# An antibody against phosphoheptose isomerase, mutation by mutation

The starting design was an antibody Fv, modelled against a patch of helices, loops and a short strand on phosphoheptose isomerase.

Target: MKDLVRRQLALSIATMQAVHDSDEIHDTMVEIGRLTADAMRNGKKLLVAGNGGSAADAQHLVAEFVVRLTVNRPALRAIALTTDTSILTATGNDFGYDAVFSRQIEALGQEGDVFLGISTSGNSPNILLGMAEARRLGLTTIGFTGNGGGKMREACDYNVIIPSTTTMNIQESHLALEHIFCMIVERFTFGMDFDKAPQIVSE

Starting Fv: VH: EVQLVQSGAEVKKPGASVKVSCKASGYTYTNNYYHWVRQAPGQGLEWMGRININIGSTNYAQKFQGRVTMTRDTSISTAYMELSRLRSDDTAVYYCARRFLRYWGQGTLVTVSS VL: QSVLTQPPSVSEAPRQRVTISCSGSSSNIGEFEIHWYQQLPGKAPKLLIYYDDERPAGVSDRFSGSKSGTSASLAISGLQSEDEADYYCAAENVQTLSIVFGGGTKLTVL

Here is the predicted structure of the unmutated complex.
């Protein structure tokens, strides 16, 4: 069983190394961070959705925006669409589970908002319908994917595509990049020093 | 509906360069990849590379690395492919395509002759 | 470099079904998304199938795609004379988004 642990860690390291080596991912991360910060400065918000482990990732990312990552700063406007069980069950029952995110985007989305959808395959129907609704309403669409991006390559304005076909390794890289995304957004939003390590201000 | 309109046919001498343009109309998205594919007379399709139009990053087929440059001008919805140091076996129809090669331009014939 | 092998030609009678194969050199076709294109004489290619088995809007359900093991297939049912064309498979690398085309298959409807 130790060999299984080492082999799985080696696959995680290889995926993260490929992400580290991708200038396209880095350039995309900076650009989506800048546009999201511009949205925050204009009173707009971030909507985040995903399924399964990516639903938990959506909640995790939003908590970093609303509360803080590692540095005290004002709250950033973000909502996870994965958490209201009344909305999820009623939508699933009445309209089908494909509509659970698009219905919330219809209700909450405003022109200039940002929708970030997380789908390791890039083909999750409820994320794709969310992307279509977000575009109809004038939101910027961002996809966090793997597997070459799937249909989300067309559906999203920006795509962060993890160069892997293994769901677990894709999700590990997504979470790392979600922390980095929050770091970039808060720095652009509040004009923070990019050369310093994040610090907790104690008073 | 998306239409891709390419620049007109060109005749070039060996050693020259050619720059083919591809203008999109009916286009409301900036998140698509543009691909360039060529086809020599009587031959099959050959992928040359692609550009991410939103950020300008490129990926070229190894055969064309060092000779091809792909660029874009988002203000006029136009992608460009430039091929340098032309030789007679570069004679082909050059296509632009986007959205998983779903939408294709009409093709641009480039003839390289001495 | 990957090589995609297609038969150079296939033929079948009208209203029948034909299958065009696409195979990679032994490994890695399972790590690729397979797309299929129709090219009529003098025309640009037209996408028929993407993501192994999906049809874009406007493509007849007479066309279907599949992938298994080291090969992929395009099937055309209810053959019509206007189906005479060259057919290309393409493999898209899901990690690099680079593409390789097969050599093409000429379909003749007898």

Antibody residues carry H: or L: for the heavy or light chain and are numbered sequentially along each. Residues without a prefix belong to the target. All structures and outcomes here were computed, with no affinity ever measured.

The heavy chain surrounded E24 with H:Y33, H:R50 and H:N52, and laid H:F100 against R153 and E154. The light chain paired acidic side chains with K151 and R153, while CDR-L3 followed the loops around G148 and P163. Each step was built on the current lead and compared with it.

## Step 1: CDR-H3 and CDR-L3

We began with H:F100->K and L:E92->L. The phenylalanine had rested on R153 and E154, and the glutamate had formed a salt bridge with R153.

The pair was predicted to destabilize the complex severely, so the starting design remained the lead. No reliable pose emerged. Plausibly, R153 had lost its countercharge just as another positive charge arrived beside it.

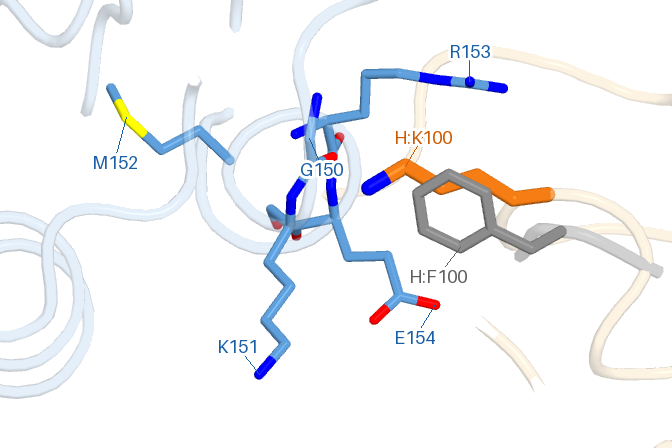
H:F100->K laid onto the earlier pose near R153 and E154, with the old side chain gray, the new one orange and target residues blue. These views use one predicted model apiece and draw its polar contacts as dashes; only those that persist from model to model count as bonds in the text.

## Step 2: Light framework and CDR-L3

Next came L:Y50->K and L:V94->I. The framework tyrosine only grazed K151, while the valine lay against N147 and made a backbone-to-backbone hydrogen bond with G148.

Here the prediction was a large destabilization, and we kept the lead. The variant could not be placed with confidence. A lysine near K151 may have been repelled, though the bulkier isoleucine could also have contributed.

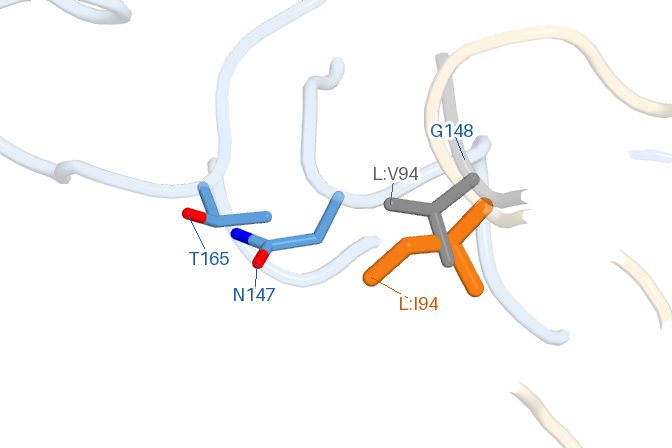
L:V94->I beside N147, G148 and T165.

## Step 3: CDR-H1 and CDR-L2

H:Y33->H and L:Y51->Q replaced two tyrosines. H:Y33 had hydrogen-bonded to E24 and leaned on R153. L:Y51 had covered G150 and hydrogen-bonded to the backbone of G150 and K151.

This was predicted to destabilize the complex and was set aside. With no trustworthy pose, we could only infer that the shorter side chains lacked tyrosine's reach and broad face.

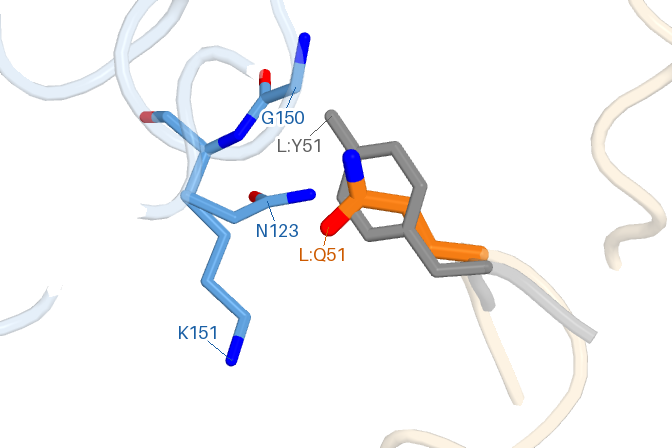
L:Y51->Q with N123, G150 and K151.

## Step 4: CDR-H2

H:R50->K and H:S57->F both altered neighbors of E24, which had a salt bridge to the arginine and touched the serine.

The complex was predicted to be far less stable, and neither mutation was kept. The model gave no dependable pose. Lysine preserved the charge, so its different geometry, or crowding by phenylalanine, seemed the likelier trouble.

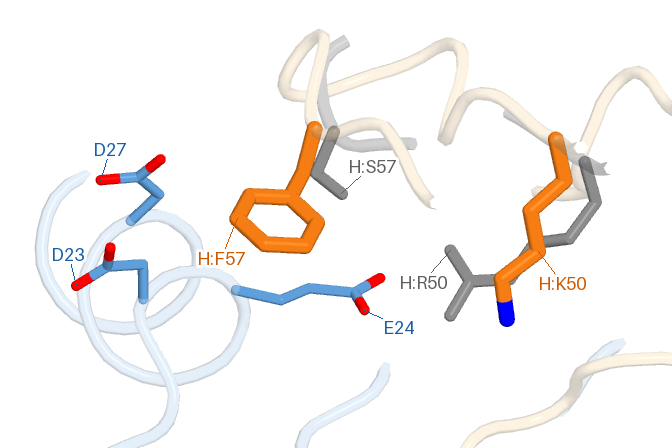
H:S57->F and H:R50->K near D23, E24 and D27.

## Step 5: CDR-H1 and CDR-H3

H:Y33->N revisited the tyrosine spanning E24 and R153. It came with H:R102->N, at a position with no consistent target contact.

Strong destabilization was predicted, leaving the lead unchanged. The pose was again uncertain. Asparagine was probably too short to span that gap, although H:R102 might have supported its own loop.

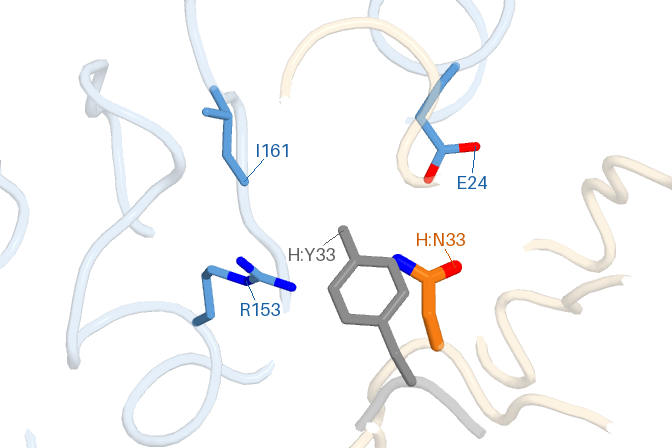
H:Y33->N with E24, R153 and I161.

## Step 6: CDR-H1 and CDR-H2

H:N31->G and H:I55->V trimmed two side chains. The asparagine had hydrogen-bonded to R135 and the C156 backbone and touched D157. The isoleucine had sat against E24.

Together they were predicted to stabilize the complex, and this variant became the current lead. H:G31 merely brushed C156, H:V55 met D27, and H:N52 gained packing against E24. Giving up hydrogen bonds hardly explained a gain, but smaller residues may have let the loops settle better.

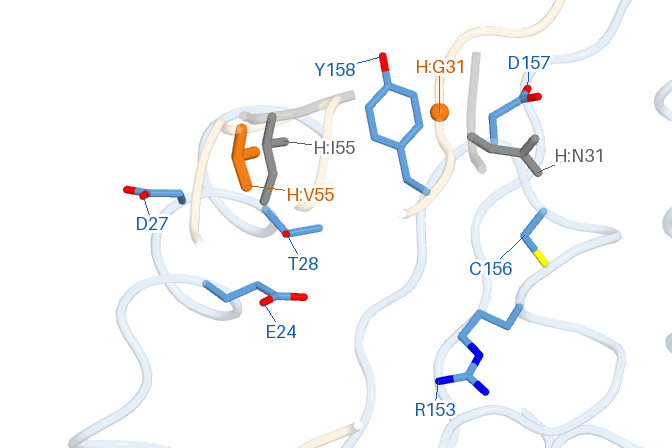
H:N31->G and H:I55->V among E24, D27, C156 and D157.

## Step 7: CDR-H1 and CDR-H2

We then tried H:G31->R and H:S57->G. The glycine had scarcely reached C156, whereas the serine in this lead touched and hydrogen-bonded to E24.

Predicted stability was essentially unchanged, so the lead stood. H:R31 formed a salt bridge with D157 but also pressed against the positive R135, and H:G57 nearly lost touch with E24. Gains and losses may have cancelled.

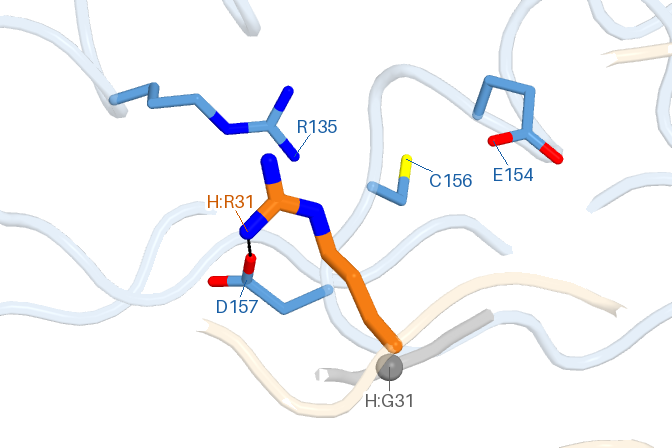
H:G31->R near R135, C156 and D157.

## Step 8: CDR-H2 and CDR-L3

The mutations were H:N52->R and L:Q95->Y. The asparagine had nestled against E24 with a hydrogen bond, and the glutamine had rested on P163.

These were predicted to destabilize the complex greatly and were dropped. No credible pose was found. Arginine suited E24 in charge but may have been too long for that pocket, and the tyrosine's share remained unknown.

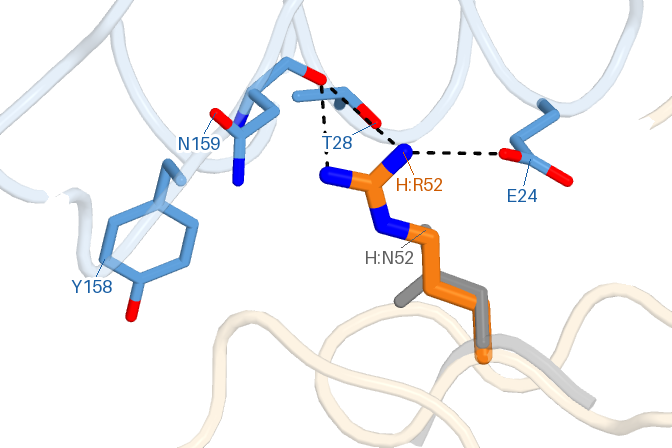
H:N52->R with E24, T28, Y158 and N159.

## Step 9: CDR-H1 and CDR-L3

H:G31->L enlarged the residue skimming C156, while L:L97->D replaced a leucine lying against G148 and R153.

A steep loss of stability was predicted, and the lead stayed. The model could not settle on a pose. Despite the nearby R153, aspartate may have been costly to bury where leucine had fitted. Added bulk at H:31 was another suspect.

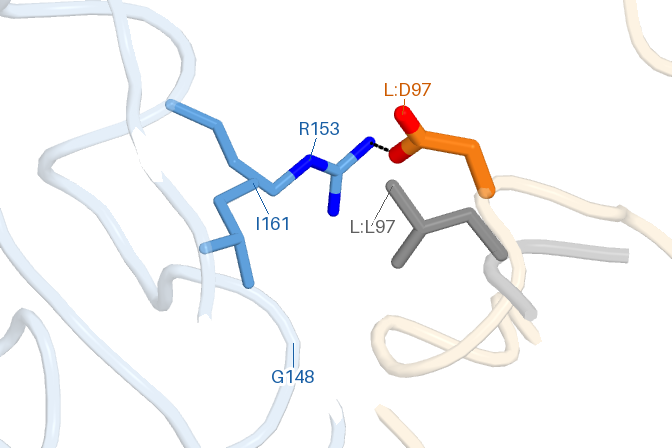
L:L97->D beside G148, R153 and I161.

## Step 10: CDR-H1

H:G31->R and H:Y33->N now appeared together, replacing the glycine near C156 and the tyrosine that joined E24 to R153.

The combination was predicted to be strongly destabilizing and was not carried forward. H:R31 touched D157 and hydrogen-bonded to Y158, but H:N33 hardly reached E24 and no longer met R153. H:S57 also lost its hydrogen bond to E24. Since the arginine had been tolerated in step 7, with a different partner, suspicion fell mainly on losing the tyrosine.

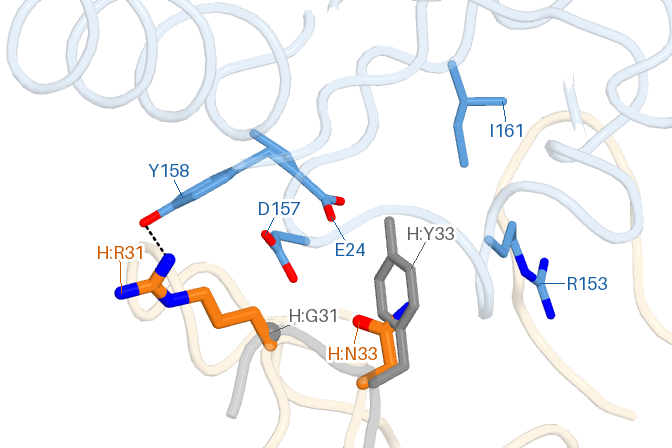
H:G31->R and H:Y33->N around E24, R153, D157 and Y158.

## Step 11: CDR-L1 and CDR-L3

L:E33->V and L:Q95->I made two positions hydrophobic. The glutamate had only glanced off N147, and the glutamine had lain on P163.

The prediction was a more stable complex, and we had a new lead. L:I95 covered P163 and S164, while L:V33 made no lasting contact. Elsewhere, H:T30 gained a hydrogen bond to the E154 backbone, and L:Y51 stopped leaning on K151. Isoleucine plausibly suited proline's nonpolar ring, though removing the glutamate might also have helped.

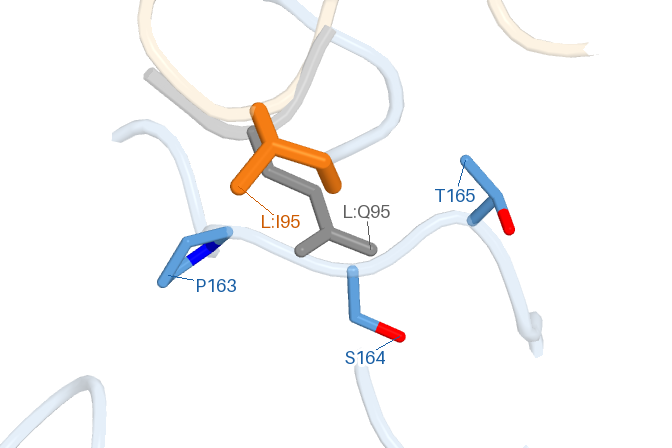
L:Q95->I against P163, S164 and T165.

## Step 12: CDR-L2 and CDR-L3

L:E54->D shortened the salt-bridge partner of K151. L:V94->K replaced the valine that touched N147 and G148 and bonded to the G148 backbone.

Neither stabilization nor destabilization was predicted to any real extent, and the lead was retained. L:D54 kept the salt bridge and lay against K151. L:K94 touched N147 and T165 with the backbone bond intact. Preserving those polar links probably accounted for the tolerance.

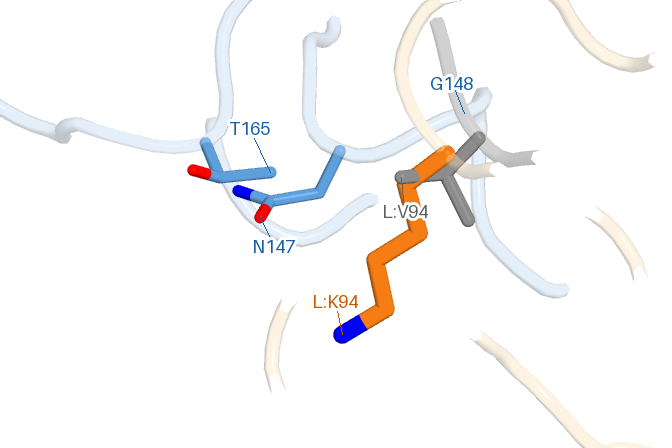
L:V94->K with N147, G148 and T165.

## Step 13: CDR-H1 and CDR-L3

L:V94->K, at the valine beside N147 and G148, was paired this time with H:N32->Q. That asparagine had hydrogen-bonded to the backbone of D157 and N159, and had also engaged the N159 side chain.

This pair was predicted to stabilize the complex and took over as the current lead. H:Q32 kept its bonds to N159 but released D157, and L:K94 again reached T165. L:E54 gained packing on K151, while H:R50 lost its E24 salt bridge and L:L97 left R153. Step 12 hinted that glutamine's extra reach mattered, but neither mutation was tested alone.

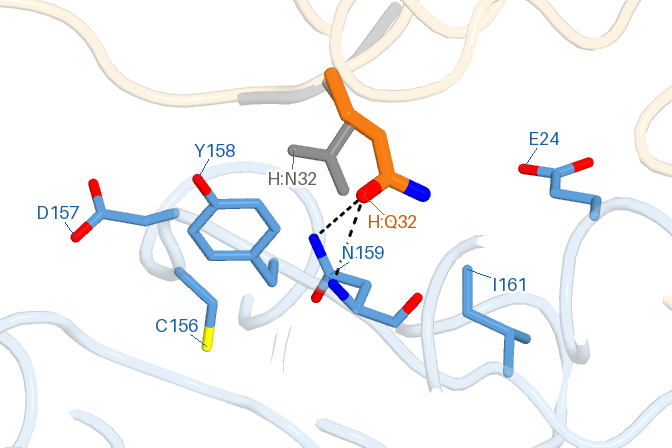
H:N32->Q near D157, Y158 and N159.

## Step 14: CDR-H1 and CDR-L3

H:G31->I and L:K94->I introduced two isoleucines. The glycine had lightly skirted R153, E154 and C156. The lysine had touched N147 and T165 and bonded to the G148 backbone.

They were predicted to destabilize the complex, so the lead held. L:I94 kept the lysine's contacts, and H:I31 only grazed E154. The H:R50 salt bridge and the contact of L:L97 with R153 returned, and H:Y29 met R135. However, H:T30 lost R135 and its E154 hydrogen bond, and L:E54 lost packing on K151. A branched neighbor may have displaced H:T30.

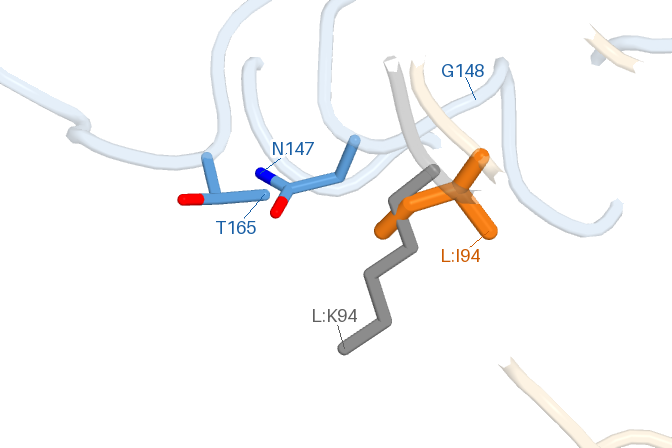
L:K94->I beside N147, G148 and T165.

## What this target wants

The best design came from step 13, carrying H:N31->G, H:N32->Q, H:I55->V, L:E33->V, L:V94->K and L:Q95->I. Its modelled interface was confident, and the complex was predicted to be far more stable than at the start.

Final Fv: VH: EVQLVQSGAEVKKPGASVKVSCKASGYTYTGQYYHWVRQAPGQGLEWMGRININVGSTNYAQKFQGRVTMTRDTSISTAYMELSRLRSDDTAVYYCARRFLRYWGQGTLVTVSS VL: QSVLTQPPSVSEAPRQRVTISCSGSSSNIGEFVIHWYQQLPGKAPKLLIYYDDERPAGVSDRFSGSKSGTSASLAISGLQSEDEADYYCAAENKITLSIVFGGGTKLTVL

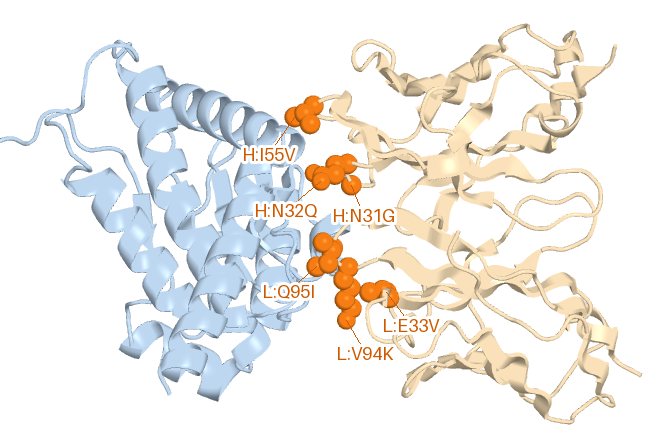
The whole final complex, with the target pale blue, the binder pale orange and side chains that differ from the start as orange spheres.

Because mutations always came in pairs, the lessons for single positions were inferences. The predictions favored tyrosine at H:33, spanning E24 and R153, with compact polar residues at H:52 and H:57 around E24. The basic residues R153 and K151 were matched by acids at L:92 and L:54, where either glutamate or aspartate served. Aromatic rings at H:100 and L:51 covered R153, E154 and G150.

Around that core, the predictions favored threonine at H:30 for the E154 backbone, glycine at H:31, and hydrogen bonding to N159 from H:Q32 and to the D157 backbone from H:N54. Aliphatic side chains suited H:55 near D27, L:95 on P163 and L:97 on G148. L:94 kept its backbone bond to G148 with several different side chains.

The designs that fared poorly suggested avoiding smaller replacements for H:Y33, bulk around E24, large aliphatic residues at H:31, aspartate at L:97, and new positive charge close to K151 or R153.